# Recognition of a luciferase domain-containing protein by a minibinder

The target was a luciferase domain-containing protein, or possibly one domain of it.

Target sequence: MTGSLVDLPARAGARPRTTPSNPHTQLDQQPDDDRPRRLLEERLAQLLPGVVWRPSMISVPGARAMTLPADAAQGPPEAFMVGTEFAHLHPALDHSLHLVLPPAVASRVVEAGWAEQHPVARRGLITSGAVLVYAPRDEEEAELVSRIVTASFEYARSGPA

Starting minibinder: MSRRRRRRREAIEAFFSGLRDLLLDIIEELEANGKGPDNPVYRFFAELFKLSLRTYNRIAAAM

The two are predicted to dock like this:
Amino acid sequence: MTGSLVDLPARAGARPRTTPSNPHTQLDQQPDDDRPRRLLEERLAQLLPGVVWRPSMISVPGARAMTLPADAAQGPPEAFMVGTEFAHLHPALDHSLHLVLPPAVASRVVEAGWAEQHPVARRGLITSGAVLVYAPRDEEEAELVSRIVTASFEYARSGPA
Amino acid sequence: MSRRRRRRREAIEAFFSGLRDLLLDIIEELEANGKGPDNPVYRFFAELFKLSLRTYNRIAAAM
Repeated sequence: MTGSLVDLPARAGARPRTTPSNPHTQLDQQPDDDRPRRLLEERLAQLLPGVVWRPSMISVPGARAMTLPADAAQGPPEAFMVGTEFAHLHPALDHSLHLVLPPAVASRVVEAGWAEQHPVARRGLITSGAVLVYAPRDEEEAELVSRIVTASFEYARSGPA
Repeated sequence: MSRRRRRRREAIEAFFSGLRDLLLDIIEELEANGKGPDNPVYRFFAELFKLSLRTYNRIAAAM
């Protein structure tokens, strides 16, 4: 259990629309401007020491990957989407994220309405912990999403469990 | 990193990225035609997808 997600509130409103397959993207409910996305990025820079931001190897052009140096990537292999990439942030105007969580944590995040299981995970081809986290709509949601990303980061840094 | 080593890394990454996309396209087409995990052709491509991911991660660790 990640302590920051103990009392995760339910996301307000209906789930966003998303594409049914790859590229898996969020299609509605993004905010009118990029302020929530910028606040999220600022929080992640503060919360995730040692993360190396790179162009994503597996997402659309403009997606920013969160990776770890090999010696910091101590989590199980299933904590990563590819290589040491444990998360990526989609470009404007999507602003959603793909990331990997421990399966039980992913289930809680999905149940609370903040995420949905990745289509490839639904097929059983990758960990059931792979999810799309919906774009934050305001400052409060940016803070909540930063906590979800932090849980993924901690999973990627953990030793074998 | 040398220019030759960087070009090799990028080529390997492009190859496996393209392979994963192709395999997923094939799996999706099989699903559109009513085939699922109990179908042997489907299982072949699903296992190939998983193998390609594992193989890339082993090669990336050696790079």

All structures and binding effects described here were computed rather than measured, so however plausible, they remain predictions.

## Around the target's Arg123 and Leu125

The first variant, E31D, was predicted to bind better than the starting design. On the binder's first helix, Asp31 lay against the target's Arg123 and formed a salt bridge with it, as Glu31 had, while the binder's Glu28 lost its own bridge to that arginine. The shorter acid may hold its charge in place with less flexibility, though the contacts alone did not explain the gain. This variant became the current lead.

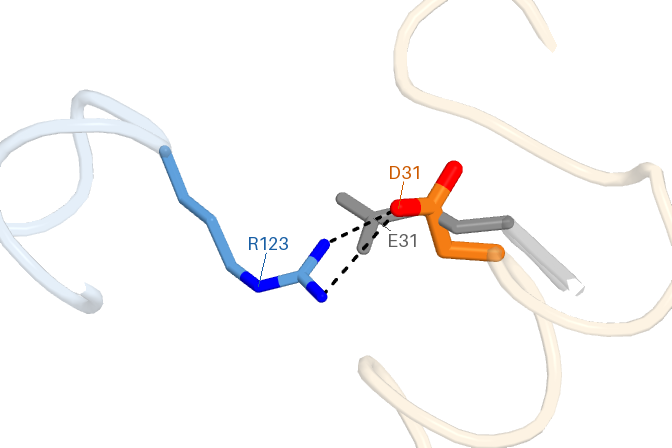
E31D beside the target's Arg123, with the old side chain in gray, the new one in orange and target residues in blue. These views use one predicted model apiece and draw its polar contacts as dashes; a bond that most other predictions lack is treated as absent in the text.

With E13I/I27Y/D31V, predicted affinity was far lower than for the current lead. On the binder's first helix, Glu13 had rested against the target's Met57, Ile27 against its Leu125, and Asp31 against its Arg123. The variant could not be placed reliably on the target, so its contacts were unknown. Valine cannot form a salt bridge and tyrosine needs more room than isoleucine, but no one change could be blamed.

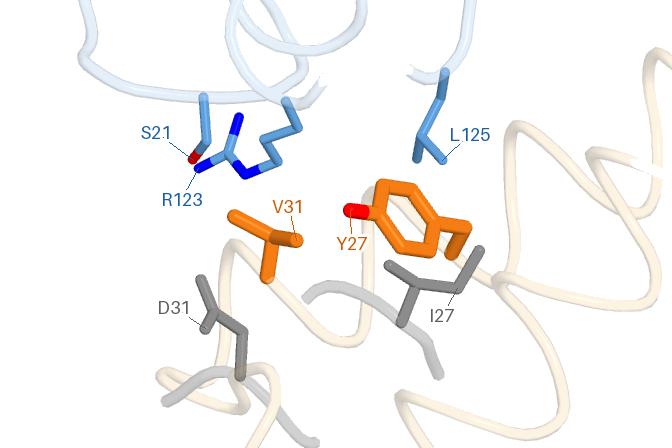
I27Y and D31V, with the target's Ser21, Arg123 and Leu125.

I27E alone was predicted to be very damaging. The binder's Ile27 had made a nonpolar contact with the target's Leu125, and with glutamate there, no dependable binding arrangement emerged. A carboxylate is costly to strip of water beside a leucine, which suggests that this position needs a hydrophobic side chain despite the target's nearby Arg123.

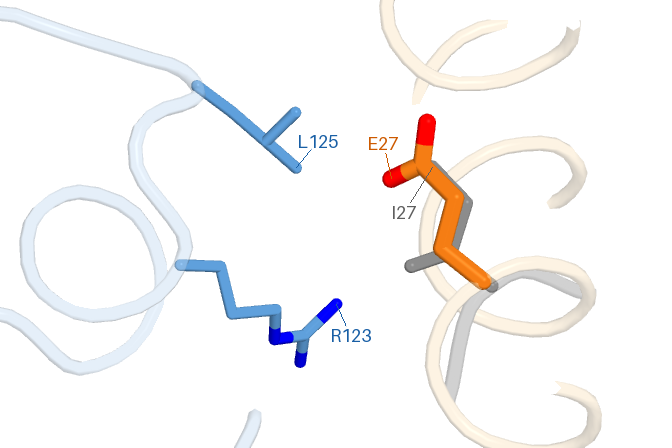
I27E, with the target's Arg123 and Leu125.

## The target loops bearing Gly83 and Met57

N57W, on the binder's second helix, was expected to hurt binding. Asn57 had formed a hydrogen bond with the backbone of the target's Gly83, whereas tryptophan leaned on the target's Pro77. The new nonpolar contact apparently did not repay the loss of a well-placed polar one.

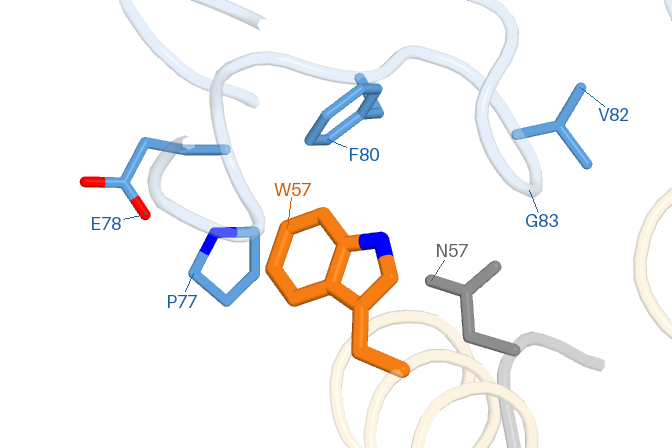
N57W among the target's Pro77, Glu78, Phe80, Val82 and Gly83.

Predicted affinity increased greatly with E10D/R20F/L22D. The binder's Arg20 had only grazed the target's Met57, Ile58 and Val82, while Phe20 settled against Met57 and Ile58. Binder positions 10 and 22, also on the first helix, had no lasting target contact before or after. Elsewhere, the binder's Glu13 gained a salt bridge with the target's Arg54, and its Leu53 met the target's Val82.

An aromatic ring suits such a hydrophobic patch better than a charged arginine, making R20F a plausible contributor, although the three changes were not tested separately. All were carried forward, together with E31D, as the current lead.

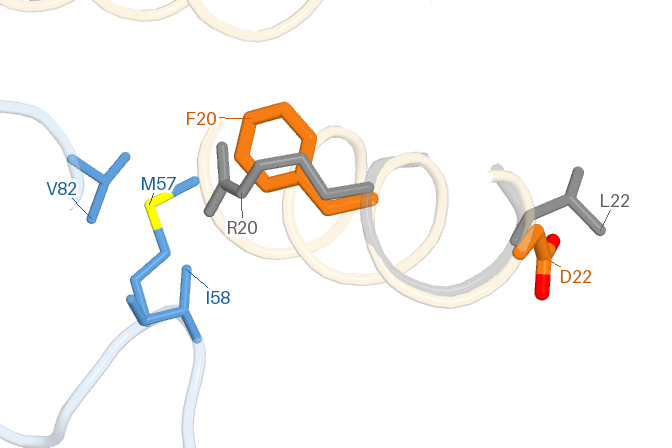
R20F and L22D, with the target's Met57, Ile58 and Val82.

## Along the binder's two helices

The Y42W variant was predicted to bind worse than the current lead. Tyr42, on the binder's second helix, had been hydrogen-bonded to the target's Arg123. Tryptophan merely lay against that arginine, and the binder's Asp31 lost its close packing there. The tyrosine hydroxyl probably provides a polar contact that the larger indole cannot reproduce from this position.

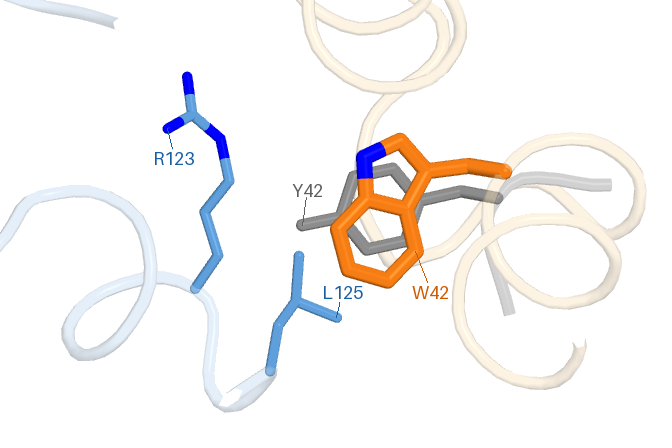
Y42W, with the target's Arg123 and Leu125.

S17L/L24S/Y56L was expected to hurt binding severely. The binder's Ser17 had touched the target's Met57 and hydrogen-bonded to its backbone. The binder's Leu24 had covered the target's Val120, and its Tyr56 had lain against the target's Met57 and Val82. The variant yielded no trustworthy complex. Removing a hydrogen-bonding hydroxyl while shrinking two packing side chains could have weakened several parts of the interface at once.

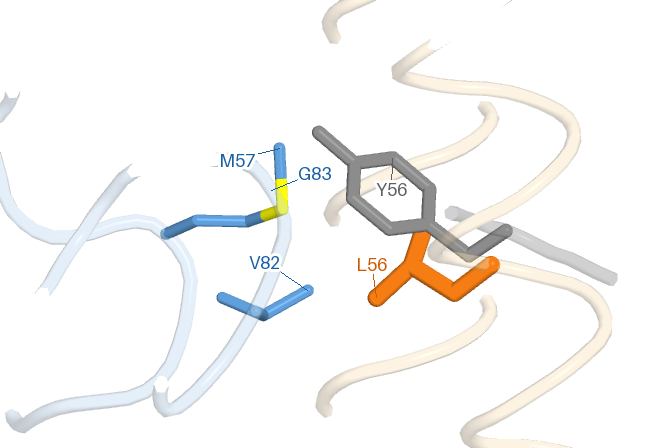
Y56L, with the target's Met57, Val82 and Gly83.

For R9D/K50W/Y56L, predicted affinity decreased sharply. The binder's Arg9 had sat against the like-charged Arg54 of the target, its Lys50 against the target's Leu125, and its Tyr56 against the target's Met57 and Val82. An acid at position 9 might relieve charge repulsion, but the variant's placement was too uncertain to show this. Either the bulk of Trp50 or the loss of the Tyr56 ring, shared with the preceding variant, might have outweighed any benefit.

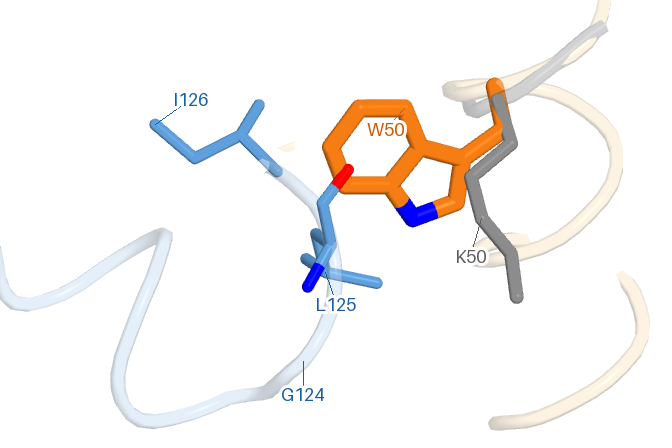
K50W, with the variant laid onto the earlier design's pose, beside the target's Gly124, Leu125 and Ile126.

## Facing the target's Met57, Ile58 and Val82

E13I/F20M/E28S had lower predicted affinity than the current lead. The binder's Ile13 still touched the target's Met57 but could not keep the salt bridge to its Arg54. The binder's Met20 reached the target's Ile58 but, unlike phenylalanine, missed Met57. Ser28 formed a hydrogen bond with the target's Arg123, which Glu28 had only brushed.

Other contacts rearranged. The binder's Asp21 hydrogen-bonded to the target's Asn22, and its Tyr56 gained a hydrogen bond to the target's Met57 backbone and contact with Ile58. Meanwhile, the binder lost the hydrogen bond from Ser17 and the packing made by Ile27 and Asp31. The gains seemingly did not offset the losses.

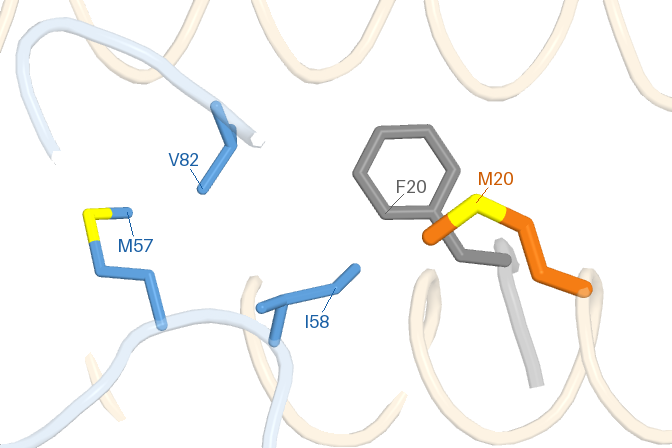
F20M, with the target's Met57, Ile58 and Val82.

Y56V was predicted to be damaging. Valine at this second-helix position touched the same target residues as tyrosine, Met57 and Val82, so no lost partner explained the result. A small branched side chain may cover them less fully, and valine is also less favorable in a helix.

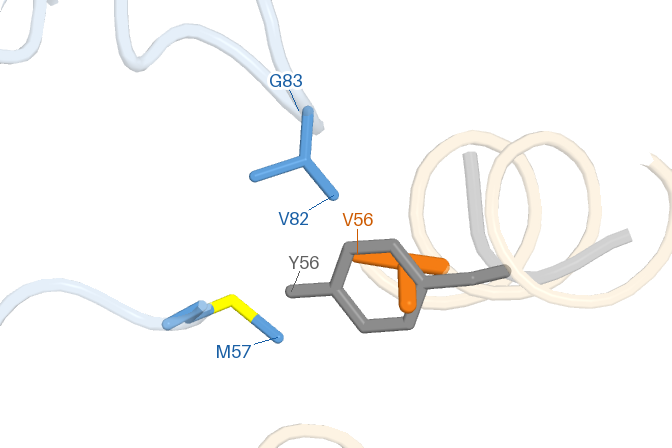
Y56V, with the target's Met57, Val82 and Gly83.

The N57L variant was predicted to bind far worse. Like tryptophan before it, leucine exchanged the hydrogen bond to the target's Gly83 backbone for contact with its Pro77. The binder's Tyr56 took up a bond to Gly83, but on the first helix, Glu13 lost the target's Arg54 and Met57, and Ser17 lost its bond to the Met57 backbone. Since leucine is close to asparagine in size, the polar amide probably matters here, perhaps by helping to align both helices.

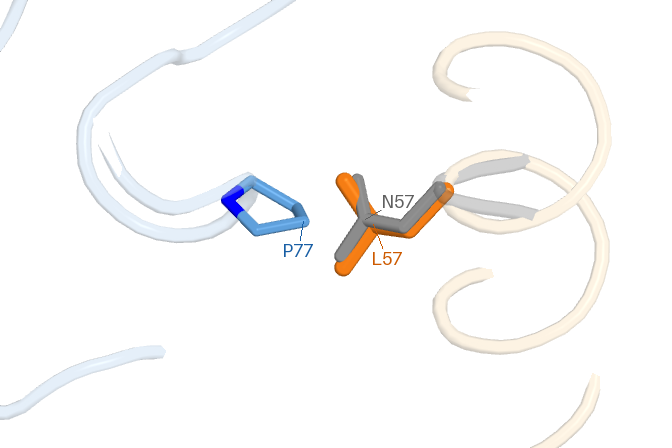
N57L beside the target's Pro77, with the old binder laid onto the new pose.

F20T lowered predicted affinity greatly. Where the binder's Phe20 had lain against the target's Met57 and Ile58, threonine made no stable contact. The Glu13 salt bridge and Ser17 hydrogen bond also disappeared from the binder's first helix. The binder's Asn57 gained contact with the target's Val82, and its Arg9 no longer held a like charge close to the target's Arg54, but neither compensated. This single change supported the inference that position 20 needs a large hydrophobic side chain to reach the target.

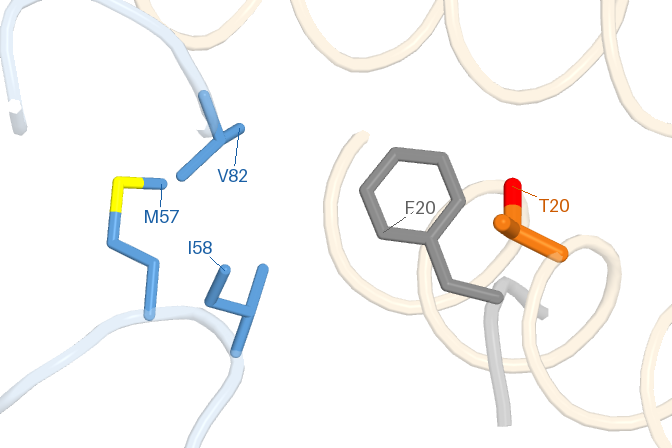
F20T, with the target's Met57, Ile58 and Val82.

E13R/F20V/E28D was predicted to be highly damaging. The binder's Val20, like threonine, failed to engage the target. Its Arg13 kept contact with the target's Met57 but lost the salt bridge to Arg54. The binder shifted, and its Asp28, unlike the loosely touching glutamate, formed a hydrogen bond with the target's Ser21 and a salt bridge with its Arg123. The binder's Asp31 lost that arginine altogether, and its Tyr56 replaced its Ser17 in bonding to the target's Met57 backbone. The new polar contacts thus appeared largely to substitute for old ones.

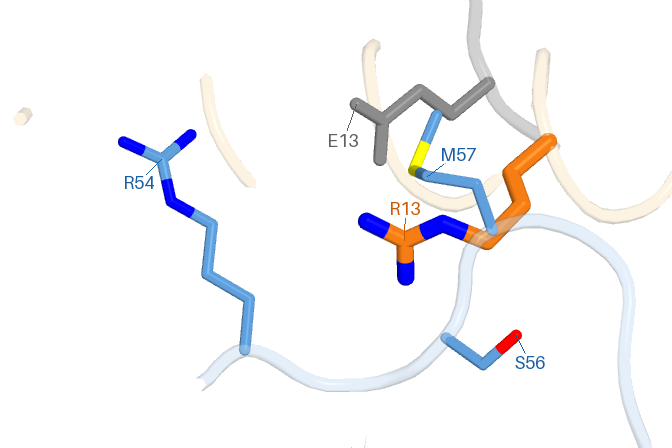
E13R, with the target's Arg54, Ser56 and Met57.

## The hydrophobic center and its rim

Predicted affinity decreased with F49L. Phe49, on the binder's second helix, had spanned the target's Val120 and Leu125, whereas leucine reached only Leu125. The binder's Phe20 also lost touch with the target's Met57. Hydrophobic character alone seemed insufficient at position 49, where the ring's breadth probably allowed it to meet both partners.

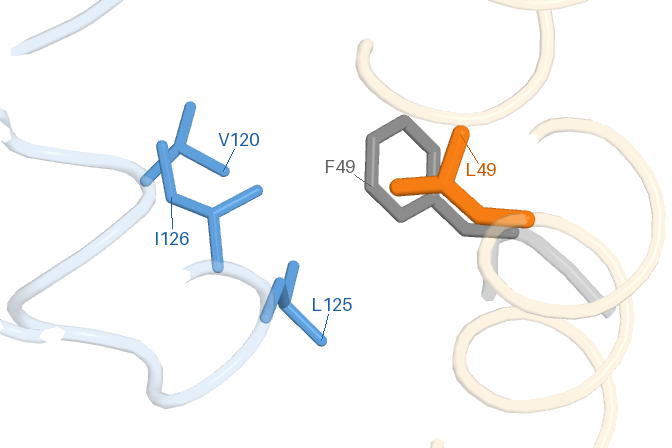
F49L, with the target's Val120, Leu125 and Ile126.

The combination E13V/D31Q/L53W was predicted to bind much worse. It removed the binder acids that had paired with the target's Arg54 and Arg123, and put tryptophan where the binder's Leu53 had fitted against the target's Val82. No bound arrangement could be assigned with confidence. Lost charge pairing and crowding were both plausible causes, and this variant could not distinguish them.

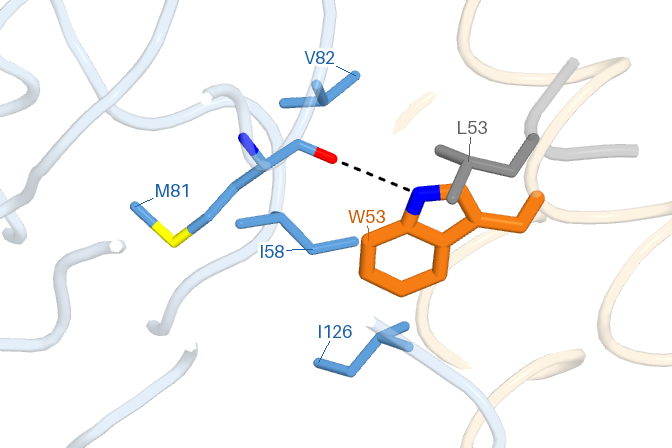
L53W among the target's Ile58, Met81, Val82 and Ile126.

E28Y was predicted to be tolerated, leaving affinity about the same. The binder's Glu28 had only skimmed the target's Ser21, Asn22 and Arg123, while tyrosine lay against these and also Pro20 and Val120. The binder's Asp21 and Asp25 gained hydrogen bonds to the target's Asn22. However, the target's Arg123 lost its packing with the binder's Asp31 and its hydrogen bond with the binder's Tyr42. Gains and losses may have cancelled, and the change was not carried forward.

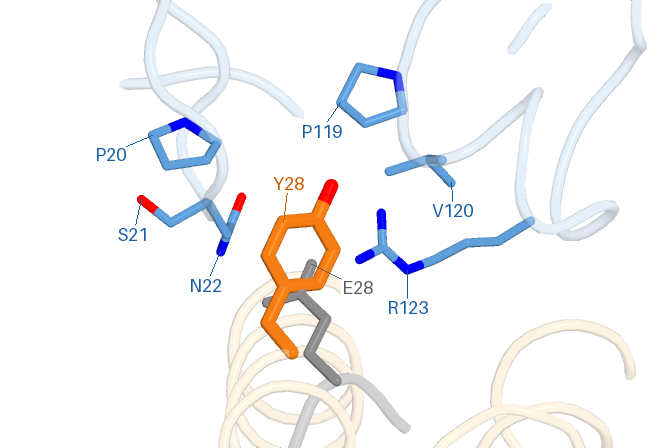
E28Y, with the target's Pro20, Ser21, Asn22, Pro119, Val120 and Arg123.

With E13N/F16M/N57I, predicted affinity was far lower. The binder's Asn13 stayed against the target's Met57 but lacked the salt bridge to Arg54, and its Met16 lost the faint contact that phenylalanine had made with Met57. The binder's Ile57 gave up the hydrogen bond to the target's Gly83 and scarcely reached Pro77. Binder residues Phe20, Ile27 and Leu53 also parted from the target's Met57, Leu125 and Val82, respectively. The result agreed with the other replacements of Asn57, without isolating that change.

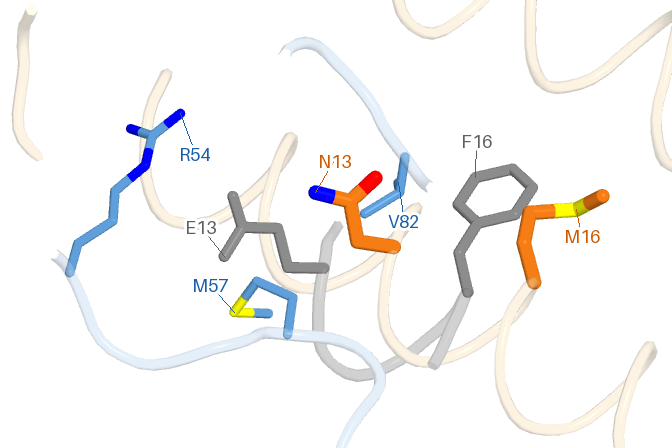
E13N and F16M, with the target's Arg54, Met57 and Val82.

## The interface as a whole

The best design overall carried E10D/R20F/L22D/E31D. It was predicted to bind far better than the starting design, with a confidently modelled interface.

Final minibinder: MSRRRRRRRDAIEAFFSGLFDDLLDIIEELDANGKGPDNPVYRFFAELFKLSLRTYNRIAAAM

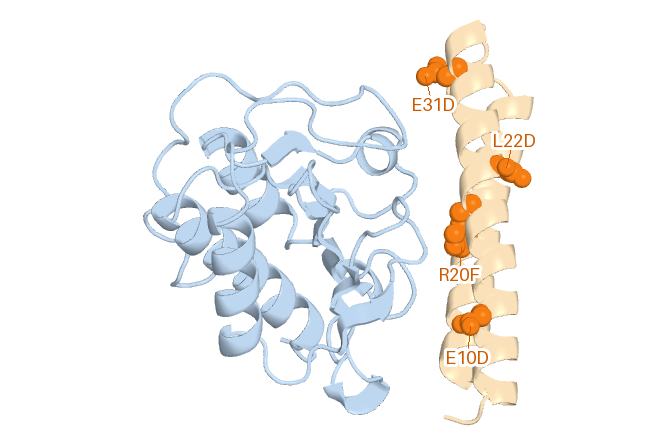
The whole final complex, with the target in pale blue, the binder in pale orange and side chains that differ from the start as orange spheres.

The predictions favor a binder that covers the target's hydrophobic residues with nonpolar side chains of sufficient reach. Single changes support Phe20 against the target's Met57 and Ile58, Ile27 against its Leu125, Phe49 across its Val120 and Leu125, and Tyr56 against its Met57 and Val82. The binder's Leu24, Lys50 and Leu53 add to this packing, but were changed only in combinations.

Around that surface, the predictions favor specific polar partners: Asn57 for the target's Gly83 backbone, and the short acid Asp31 and hydrogen-bonding Tyr42 for its Arg123. The binder's Glu13, paired with the target's Arg54, and its Ser17, bonded to the target's Met57 backbone, also appear worth keeping, though neither was tested alone.

The predictions disfavor smaller side chains at binder positions 20, 49 and 56, an acid at 27, tryptophan at 42 and hydrophobic replacements at 57. Extra contacts, such as those of tyrosine at position 28, need not raise predicted affinity when existing ones are lost in exchange.